# Variants of a minibinder against the KH domain of GTPase Era

The target was the KH type-2 domain of GTPase Era from Mesorhizobium japonicum.

Target sequence: LHQELPYSSHIETEKWEEKPDGSVRIDQTIYVERDSQKKIVLGHKGETIRAIGQAARMEIAGILEQKVHLFLFVKVRE

Starting binder sequence: SEEEAEEEEARRRGGVSRARLRRARALVYAYLALKVLERNPSQESVDFLRSIIPPGMADEVARLVVEMIRERQ

Computed backbone of the complex, before any changes:
Amino acid sequence: LHQELPYSSHIETEKWEEKPDGSVRIDQTIYVERDSQKKIVLGHKGETIRAIGQAARMEIAGILEQKVHLFLFVKVRE
Amino acid sequence: SEEEAEEEEARRRGGVSRARLRRARALVYAYLALKVLERNPSQESVDFLRSIIPPGMADEVARLVVEMIRERQ
Repeated sequence: LHQELPYSSHIETEKWEEKPDGSVRIDQTIYVERDSQKKIVLGHKGETIRAIGQAARMEIAGILEQKVHLFLFVKVRE
Repeated sequence: SEEEAEEEEARRRGGVSRARLRRARALVYAYLALKVLERNPSQESVDFLRSIIPPGMADEVARLVVEMIRERQ
């Protein structure tokens, strides 16, 4: 079976970097299959992806008890 | 990459980093689901979310979404 290929995650963490000041930088890419899906995630003028990022950053920071710099990217990957 | 090596090293030291990574991903999936459905409550959005959220995380993500909805009342 070919199920061992790395293909299952549609959100991949590209960077998790602990900074000297105690903060953490987290880069995550949301992979979608079509441009129409990318538009869904972005929303009008990017408002949806900004709302996702802002809310997720605050919750992650609370759980980690660290300052968090969260960067979200959306890419089409067939 | 350097980040992959750091994650691998953390896993060898006890797995706490894996749990933090999973939780961070689950939270982003949960907010993705919440915000997408708020903006477009349609079957197309539901089908998209089903296609993107991993089955192994589906229960955790659903629980988080329910919690987020209740906190917003």

All structures, and all gains, losses and neutral effects described here, were computed rather than measured.

(1) The edit p.Val28Thr, in binder helix 2, greatly improved predicted binding. Valine had rested against target Ile11 and Leu72. Threonine, which has nearly the same shape, kept both contacts and added a hydrogen bond to target Gln28. The gain probably came from giving that glutamine a polar partner while preserving the fit. This variant became the baseline.

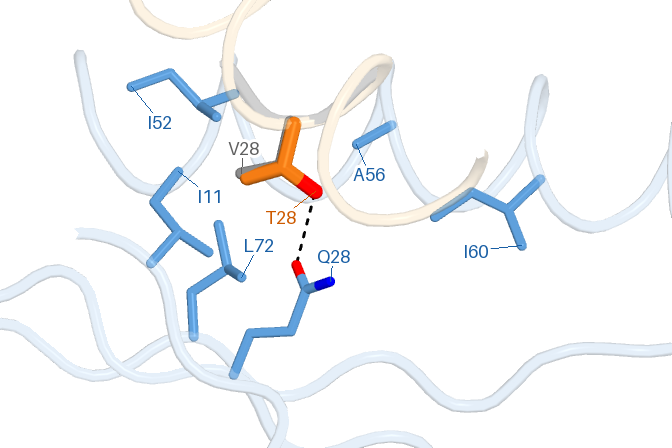
The p.Val28Thr edit near target Ile11, Gln28 and Leu72, with the old side chain in gray, the new one in orange and target residues in blue. Each close-up shows one of several predicted models, with close polar atoms joined by dashes; the text follows the consensus of the predictions, so the two can differ.

(2) The variant combining p.Ala24Asp, p.Leu32Phe and p.Pro54Ile was predicted to be a far weaker binder than the baseline. In helix 2, Ala24 had touched target Trp16 and Ile60, and Leu32 target Val41 and Ile52; binder loop residue Pro54 had made no consistent contact. No reliable bound structure emerged. A charge or a bulky ring may have suited these hydrophobic sites poorly, but the effects could not be separated.

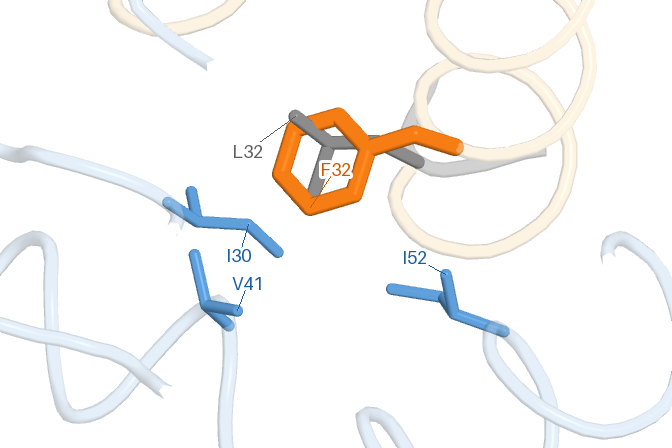
The p.Leu32Phe edit with target Ile30, Val41 and Ile52.

(3) With p.Tyr29Arg, in helix 2, the predicted affinity for the target fell. Tyrosine had hydrogen-bonded to the backbone of target His10 and Ile11. Arginine still touched Ile11 but made neither bond, and binder Arg25 also lost its bond to that residue's backbone. The rigid tyrosine seemed better able than a flexible arginine to hold a polar group against this stretch of main chain.

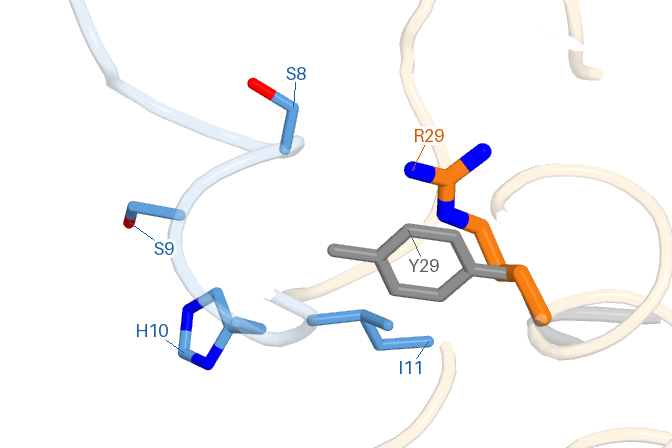
The p.Tyr29Arg edit beside target Ser9, His10 and Ile11.

(4) The computed effect of p.Leu27Phe with p.Leu32Val was a large reduction in binding. Both leucines lay in helix 2, Leu27 against target Glu59, Ile60 and Ile63, and Leu32 against target Val41 and Ile52. The variant could not be placed on the target with confidence. The ring may have crowded the first site, or the shorter valine may have underfilled the second.

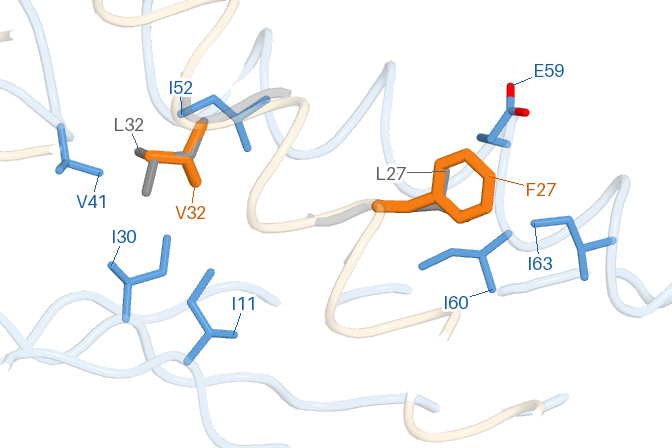
The p.Leu27Phe and p.Leu32Val edits with target Val41, Ile52, Glu59, Ile60 and Ile63.

(5) Once the binder acquired p.Tyr29Arg and p.Val36Lys, the modelled complex was much less stable. Its geometry was uncertain, leaving the new contacts unknown. Since p.Tyr29Arg alone had cost less, the lysine probably added to the damage. It put a charge on helix 2 where Val36 had made a hydrophobic contact with target Ile40.

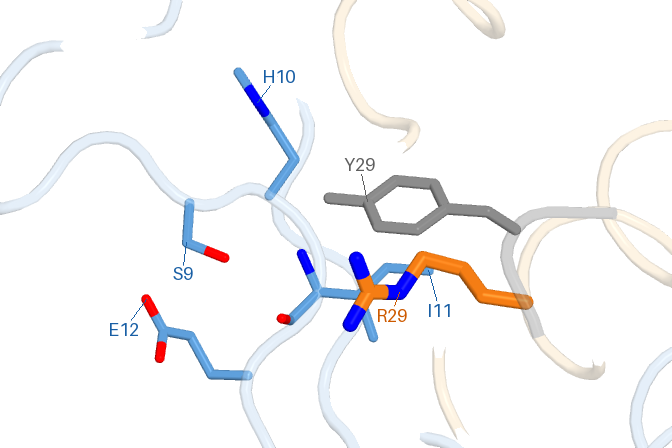
The p.Tyr29Arg edit, with the variant overlaid on the baseline pose, near target Ser9, His10, Ile11 and Glu12.

(6) Together, p.Arg20Met, p.Arg25Leu and p.Phe48Tyr sharply weakened predicted binding. Binder Arg20 had touched target Leu64, and binder Arg25 had hydrogen-bonded to target Ser9 and the Ile11 backbone. Phe48, in helix 3, had nestled among target Val32, Gln37, Ile40 and Val41. A leucine side chain cannot make those bonds, and tyrosine brings a hydroxyl to a mostly nonpolar site, but without a dependable structure neither explanation could be confirmed.

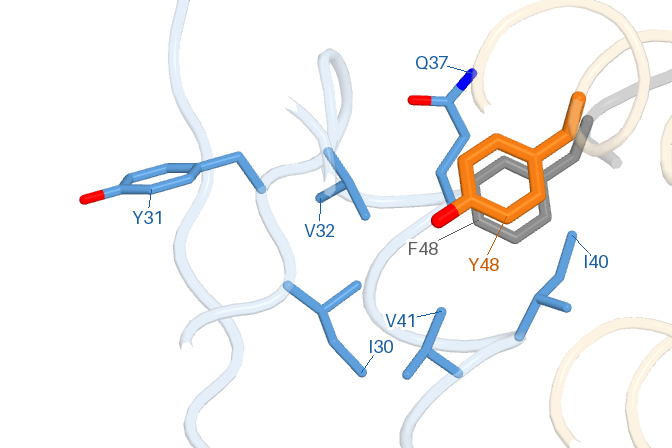
The p.Phe48Tyr edit among target Val32, Gln37, Ile40 and Val41.

(7) The variant carrying p.Gly14Tyr, p.Ala24Trp and p.Glu44Phe, set against the baseline, was a much weaker predicted binder. Binder loop residue Gly14 had lacked a regular partner, Ala24 had faced target Trp16 and Ile60, and Glu44 in helix 3 had touched target Ile40. The prediction gave no trustworthy arrangement of the complex. Tryptophan in the space of an alanine was a plausible cause, though any of the three aromatics could have contributed.

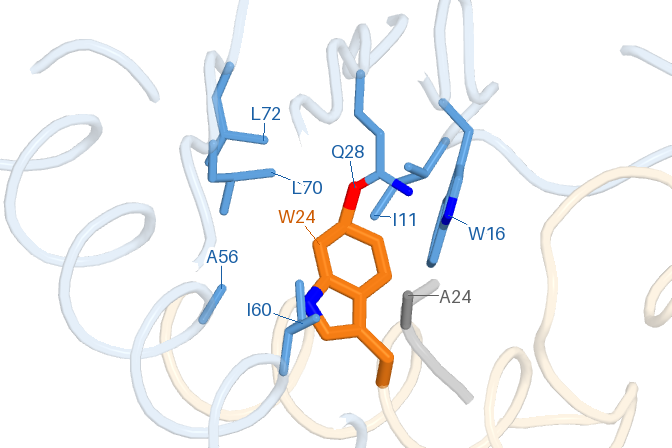
The p.Ala24Trp edit with target Trp16, Gln28 and Ile60.

(8) With p.Leu27His, the computed affinity fell steeply. Histidine retained the leucine's contacts with target Glu59 and Ile63 but lost Ile60, while binder Arg20 gained a salt bridge to target Glu18 and a hydrogen bond to target Gln66. A rigid polar ring may have fitted this target helix poorly, although the contacts alone did not explain so large a drop.

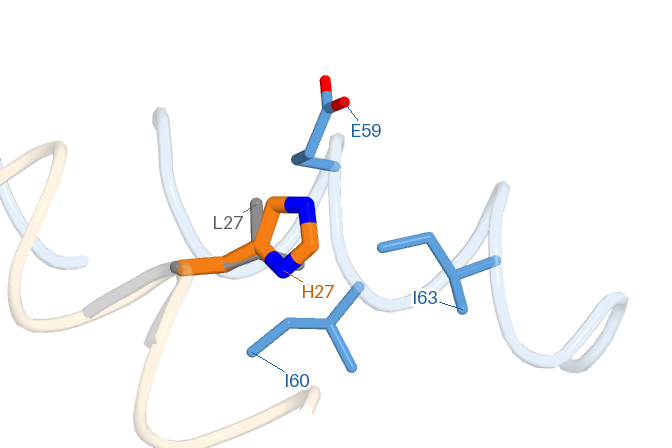
The p.Leu27His edit beside target Glu59, Ile60 and Ile63.

(9) The predicted effect of p.Leu27Glu with p.Tyr31Phe, judged against the baseline, was a large reduction in binding. Binder Glu27 kept contact with target Ile60 and Ile63 but brought its negative charge close to target Glu59. One helical turn along, Phe31 touched target Ala55, Ala56 and Glu59, as the tyrosine had. The binder shifted, and its Ala24 parted from target Ile60. Charge repulsion seemed the likelier cause, though neither edit was tested alone.

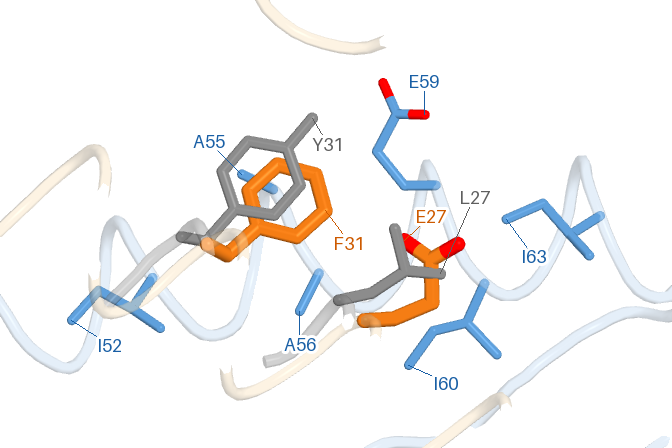
The p.Tyr31Phe and p.Leu27Glu edits with target Ala55, Ala56, Glu59, Ile60 and Ile63.

(10) After the binder acquired p.Gly14Ala and p.Ile52Leu, the modelled complex was about as stable as before. Like the glycine, Ala14 found no lasting partner. In helix 3, Leu52 kept the contact with target His10 and added Ser9. Elsewhere, binder Leu32 traded target Val41 for Ile30, and binder Val16 and Arg39 lost some packing. Gains and losses apparently balanced, and the edits were not carried forward.

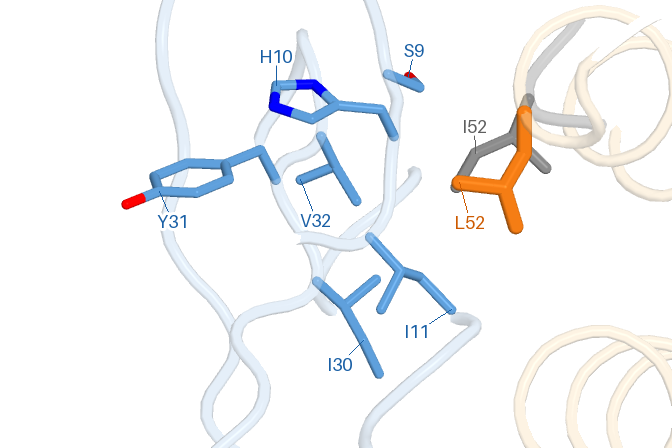
The binder's p.Ile52Leu edit near target Ser9, His10 and Ile11.

(11) The edits p.Leu32Ala, p.Glu44Gln and p.Ile52Thr greatly weakened predicted binding. Binder Ala32 still reached target Ile52 but no longer Val41. Binder Gln44 and Thr52 only grazed target Ile40 and His10, respectively, where their predecessors had sat closely. A new hydrogen bond from binder Tyr31 to target Glu59 seemingly could not offset looser packing at three sites.

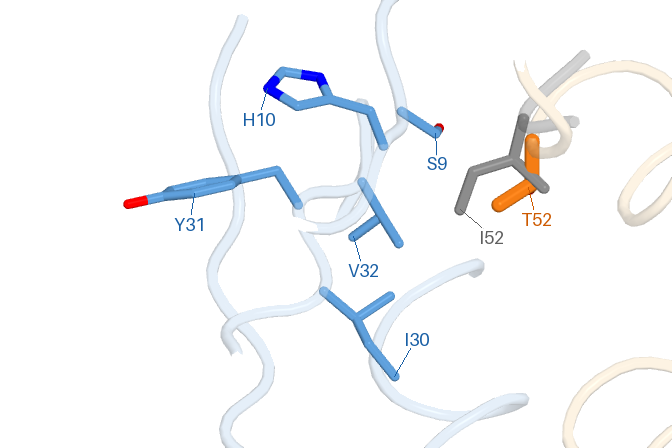
The binder's p.Ile52Thr edit near target Ser9, His10 and Val32.

(12) The p.Ala24Phe variant was computed to be a far weaker binder than the baseline. The ring kept the alanine's contacts with target Trp16 and Ile60 and added Leu64, but neighbouring binder Leu27 lost its hold on target Ile60 and Ile63. The extra bulk probably wedged this part of helix 2 away from the target, consistent with the tryptophan-containing variant 7.

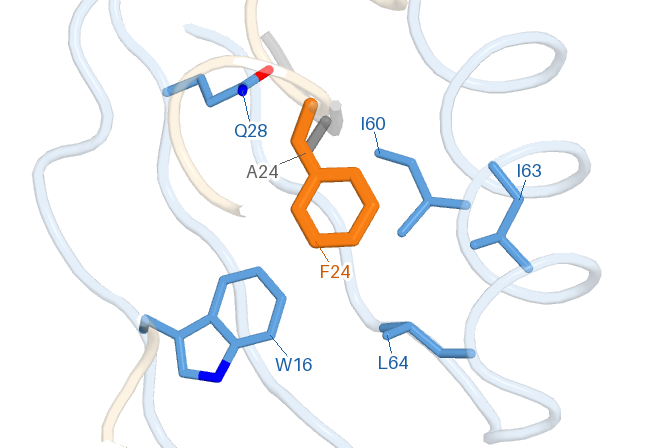
The p.Ala24Phe edit among target Trp16, Ile60, Ile63 and Leu64.

(13) With p.Arg13Leu and p.Leu27Arg, the predicted affinity rose. In helix 1, Arg13 had made no persistent contact, whereas Leu13 lay against target Thr13 and Lys15. Along the same helix, Ala5 now met target Tyr7 and Glu9 hydrogen-bonded to target Thr13, although Arg25 in helix 2 lost its bond to the target Ile11 backbone. Binder Arg27 touched target Glu59 and Ile63 and, like histidine, gave up Ile60, so that contact was not essential here. The recruitment of helix 1, a positive charge beside target Glu59, or both could have explained the gain. Both edits joined p.Val28Thr in the baseline.

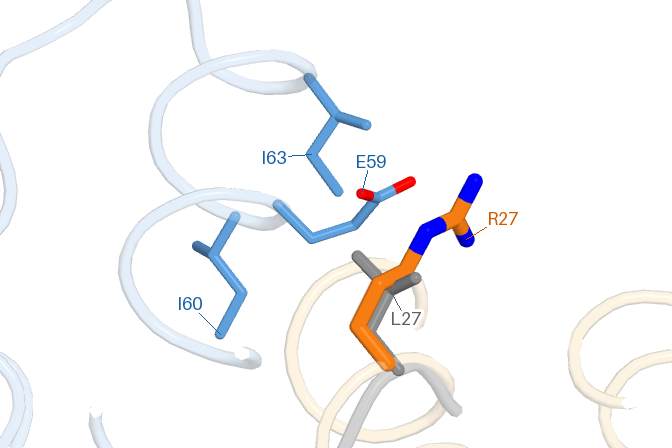
The p.Leu27Arg edit beside target Glu59, Ile60 and Ile63.

(14) The effect of p.Ser45His on predicted binding was roughly neutral. Serine, in helix 3, had scarcely reached target Ile40, and histidine settled against it. Binder Phe48 also gained contact with that isoleucine while binder Glu44 lost it, suggesting that packing was merely redistributed. The baseline kept Ser45.

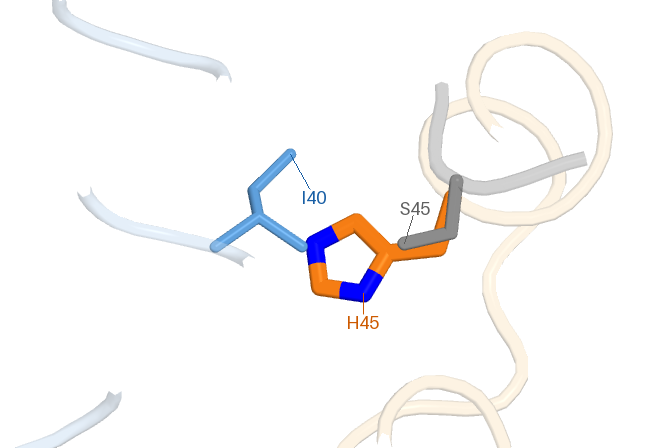
The p.Ser45His edit next to target Ile40.

(15) When the binder acquired p.Leu21Asn and p.Phe48Tyr, the complex was predicted to be much less stable. Leu21, in helix 2, had covered target Thr13 and Trp16; asparagine replaced this packing with a hydrogen bond to the threonine. Binder Tyr48 met target Val32, Gln37 and Val41, as phenylalanine had. Uncovering the tryptophan may have been costly, but the added hydroxyl, also present in variant 6, could not be excluded.

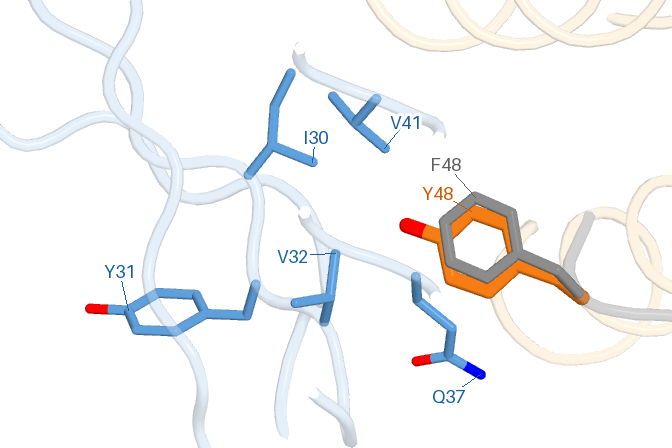
The p.Phe48Tyr edit with target Val32, Gln37 and Val41.

(16) The helix 2 edits p.Leu21Gln, p.Tyr31Ser and p.Lys35Ile together improved predicted binding. Gln21 lost target Thr13 but, unlike the shorter asparagine, stayed on target Trp16. Ser31 kept target Ala55 and Ala56 and hydrogen-bonded to the latter's backbone. It gave up target Glu59, which Met68 in binder helix 4 now touched. Ile35 took over the lysine's contacts with target Ala51 and Ile52, while binder Arg39 lost its salt bridge to target Glu47 and hydrogen bond to target Thr48. A small residue and a nonpolar one may have matched this alanine-rich helix face better, but no edit was isolated. All three were retained.

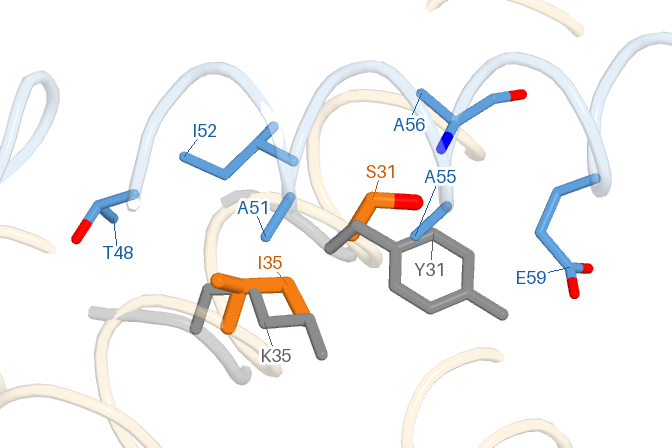
The p.Tyr31Ser and p.Lys35Ile edits with target Ala51, Ile52, Ala55, Ala56 and Glu59.

Variant 16 was the best design overall and was predicted to bind far better than the start. It carried p.Arg13Leu, p.Leu21Gln, p.Leu27Arg, p.Val28Thr, p.Tyr31Ser and p.Lys35Ile, and its interface was modelled with confidence.

Final binder sequence: SEEEAEEEEARRLGGVSRARQRRARARTYASLALIVLERNPSQESVDFLRSIIPPGMADEVARLVVEMIRERQ

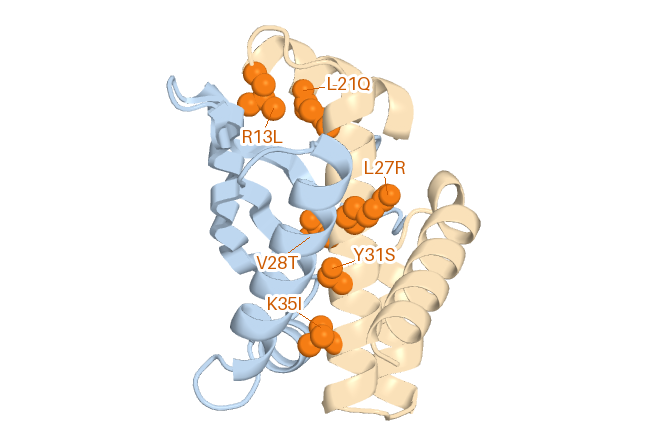
The whole final complex, with the target in pale blue, the binder in pale orange and the side chains that differ from the start as orange spheres.

The predictions favored an interface carried by binder helix 2, with hydrophobic packing and a few well-placed hydrogen bonds. Single edits gave the clearest preferences: threonine at 28 to pair with target Gln28, tyrosine at 29 to bond to the backbone of target His10 and Ile11, and a small alanine at 24 against target Trp16 and Ile60.

Combined edits gave less certain guidance. They favored leucine at binder position 32, nonpolar residues at 35 and 36, serine at 31 facing the target's alanines, and a side chain at 21 able to reach target Trp16. Position 27 accepted leucine, or arginine when accompanied by Leu13, which lay on the target strand bearing Thr13 and Lys15. In helix 3, the better designs had phenylalanine at 48 and isoleucine or leucine at 52.

The predictions disfavored bulk at binder position 24, histidine at 27 and arginine at 29. More tentatively, they argued against an acidic residue at 24 or 27, lysine at 36, asparagine at 21, tyrosine at 48, and either shrinking or enlarging the leucine at 32.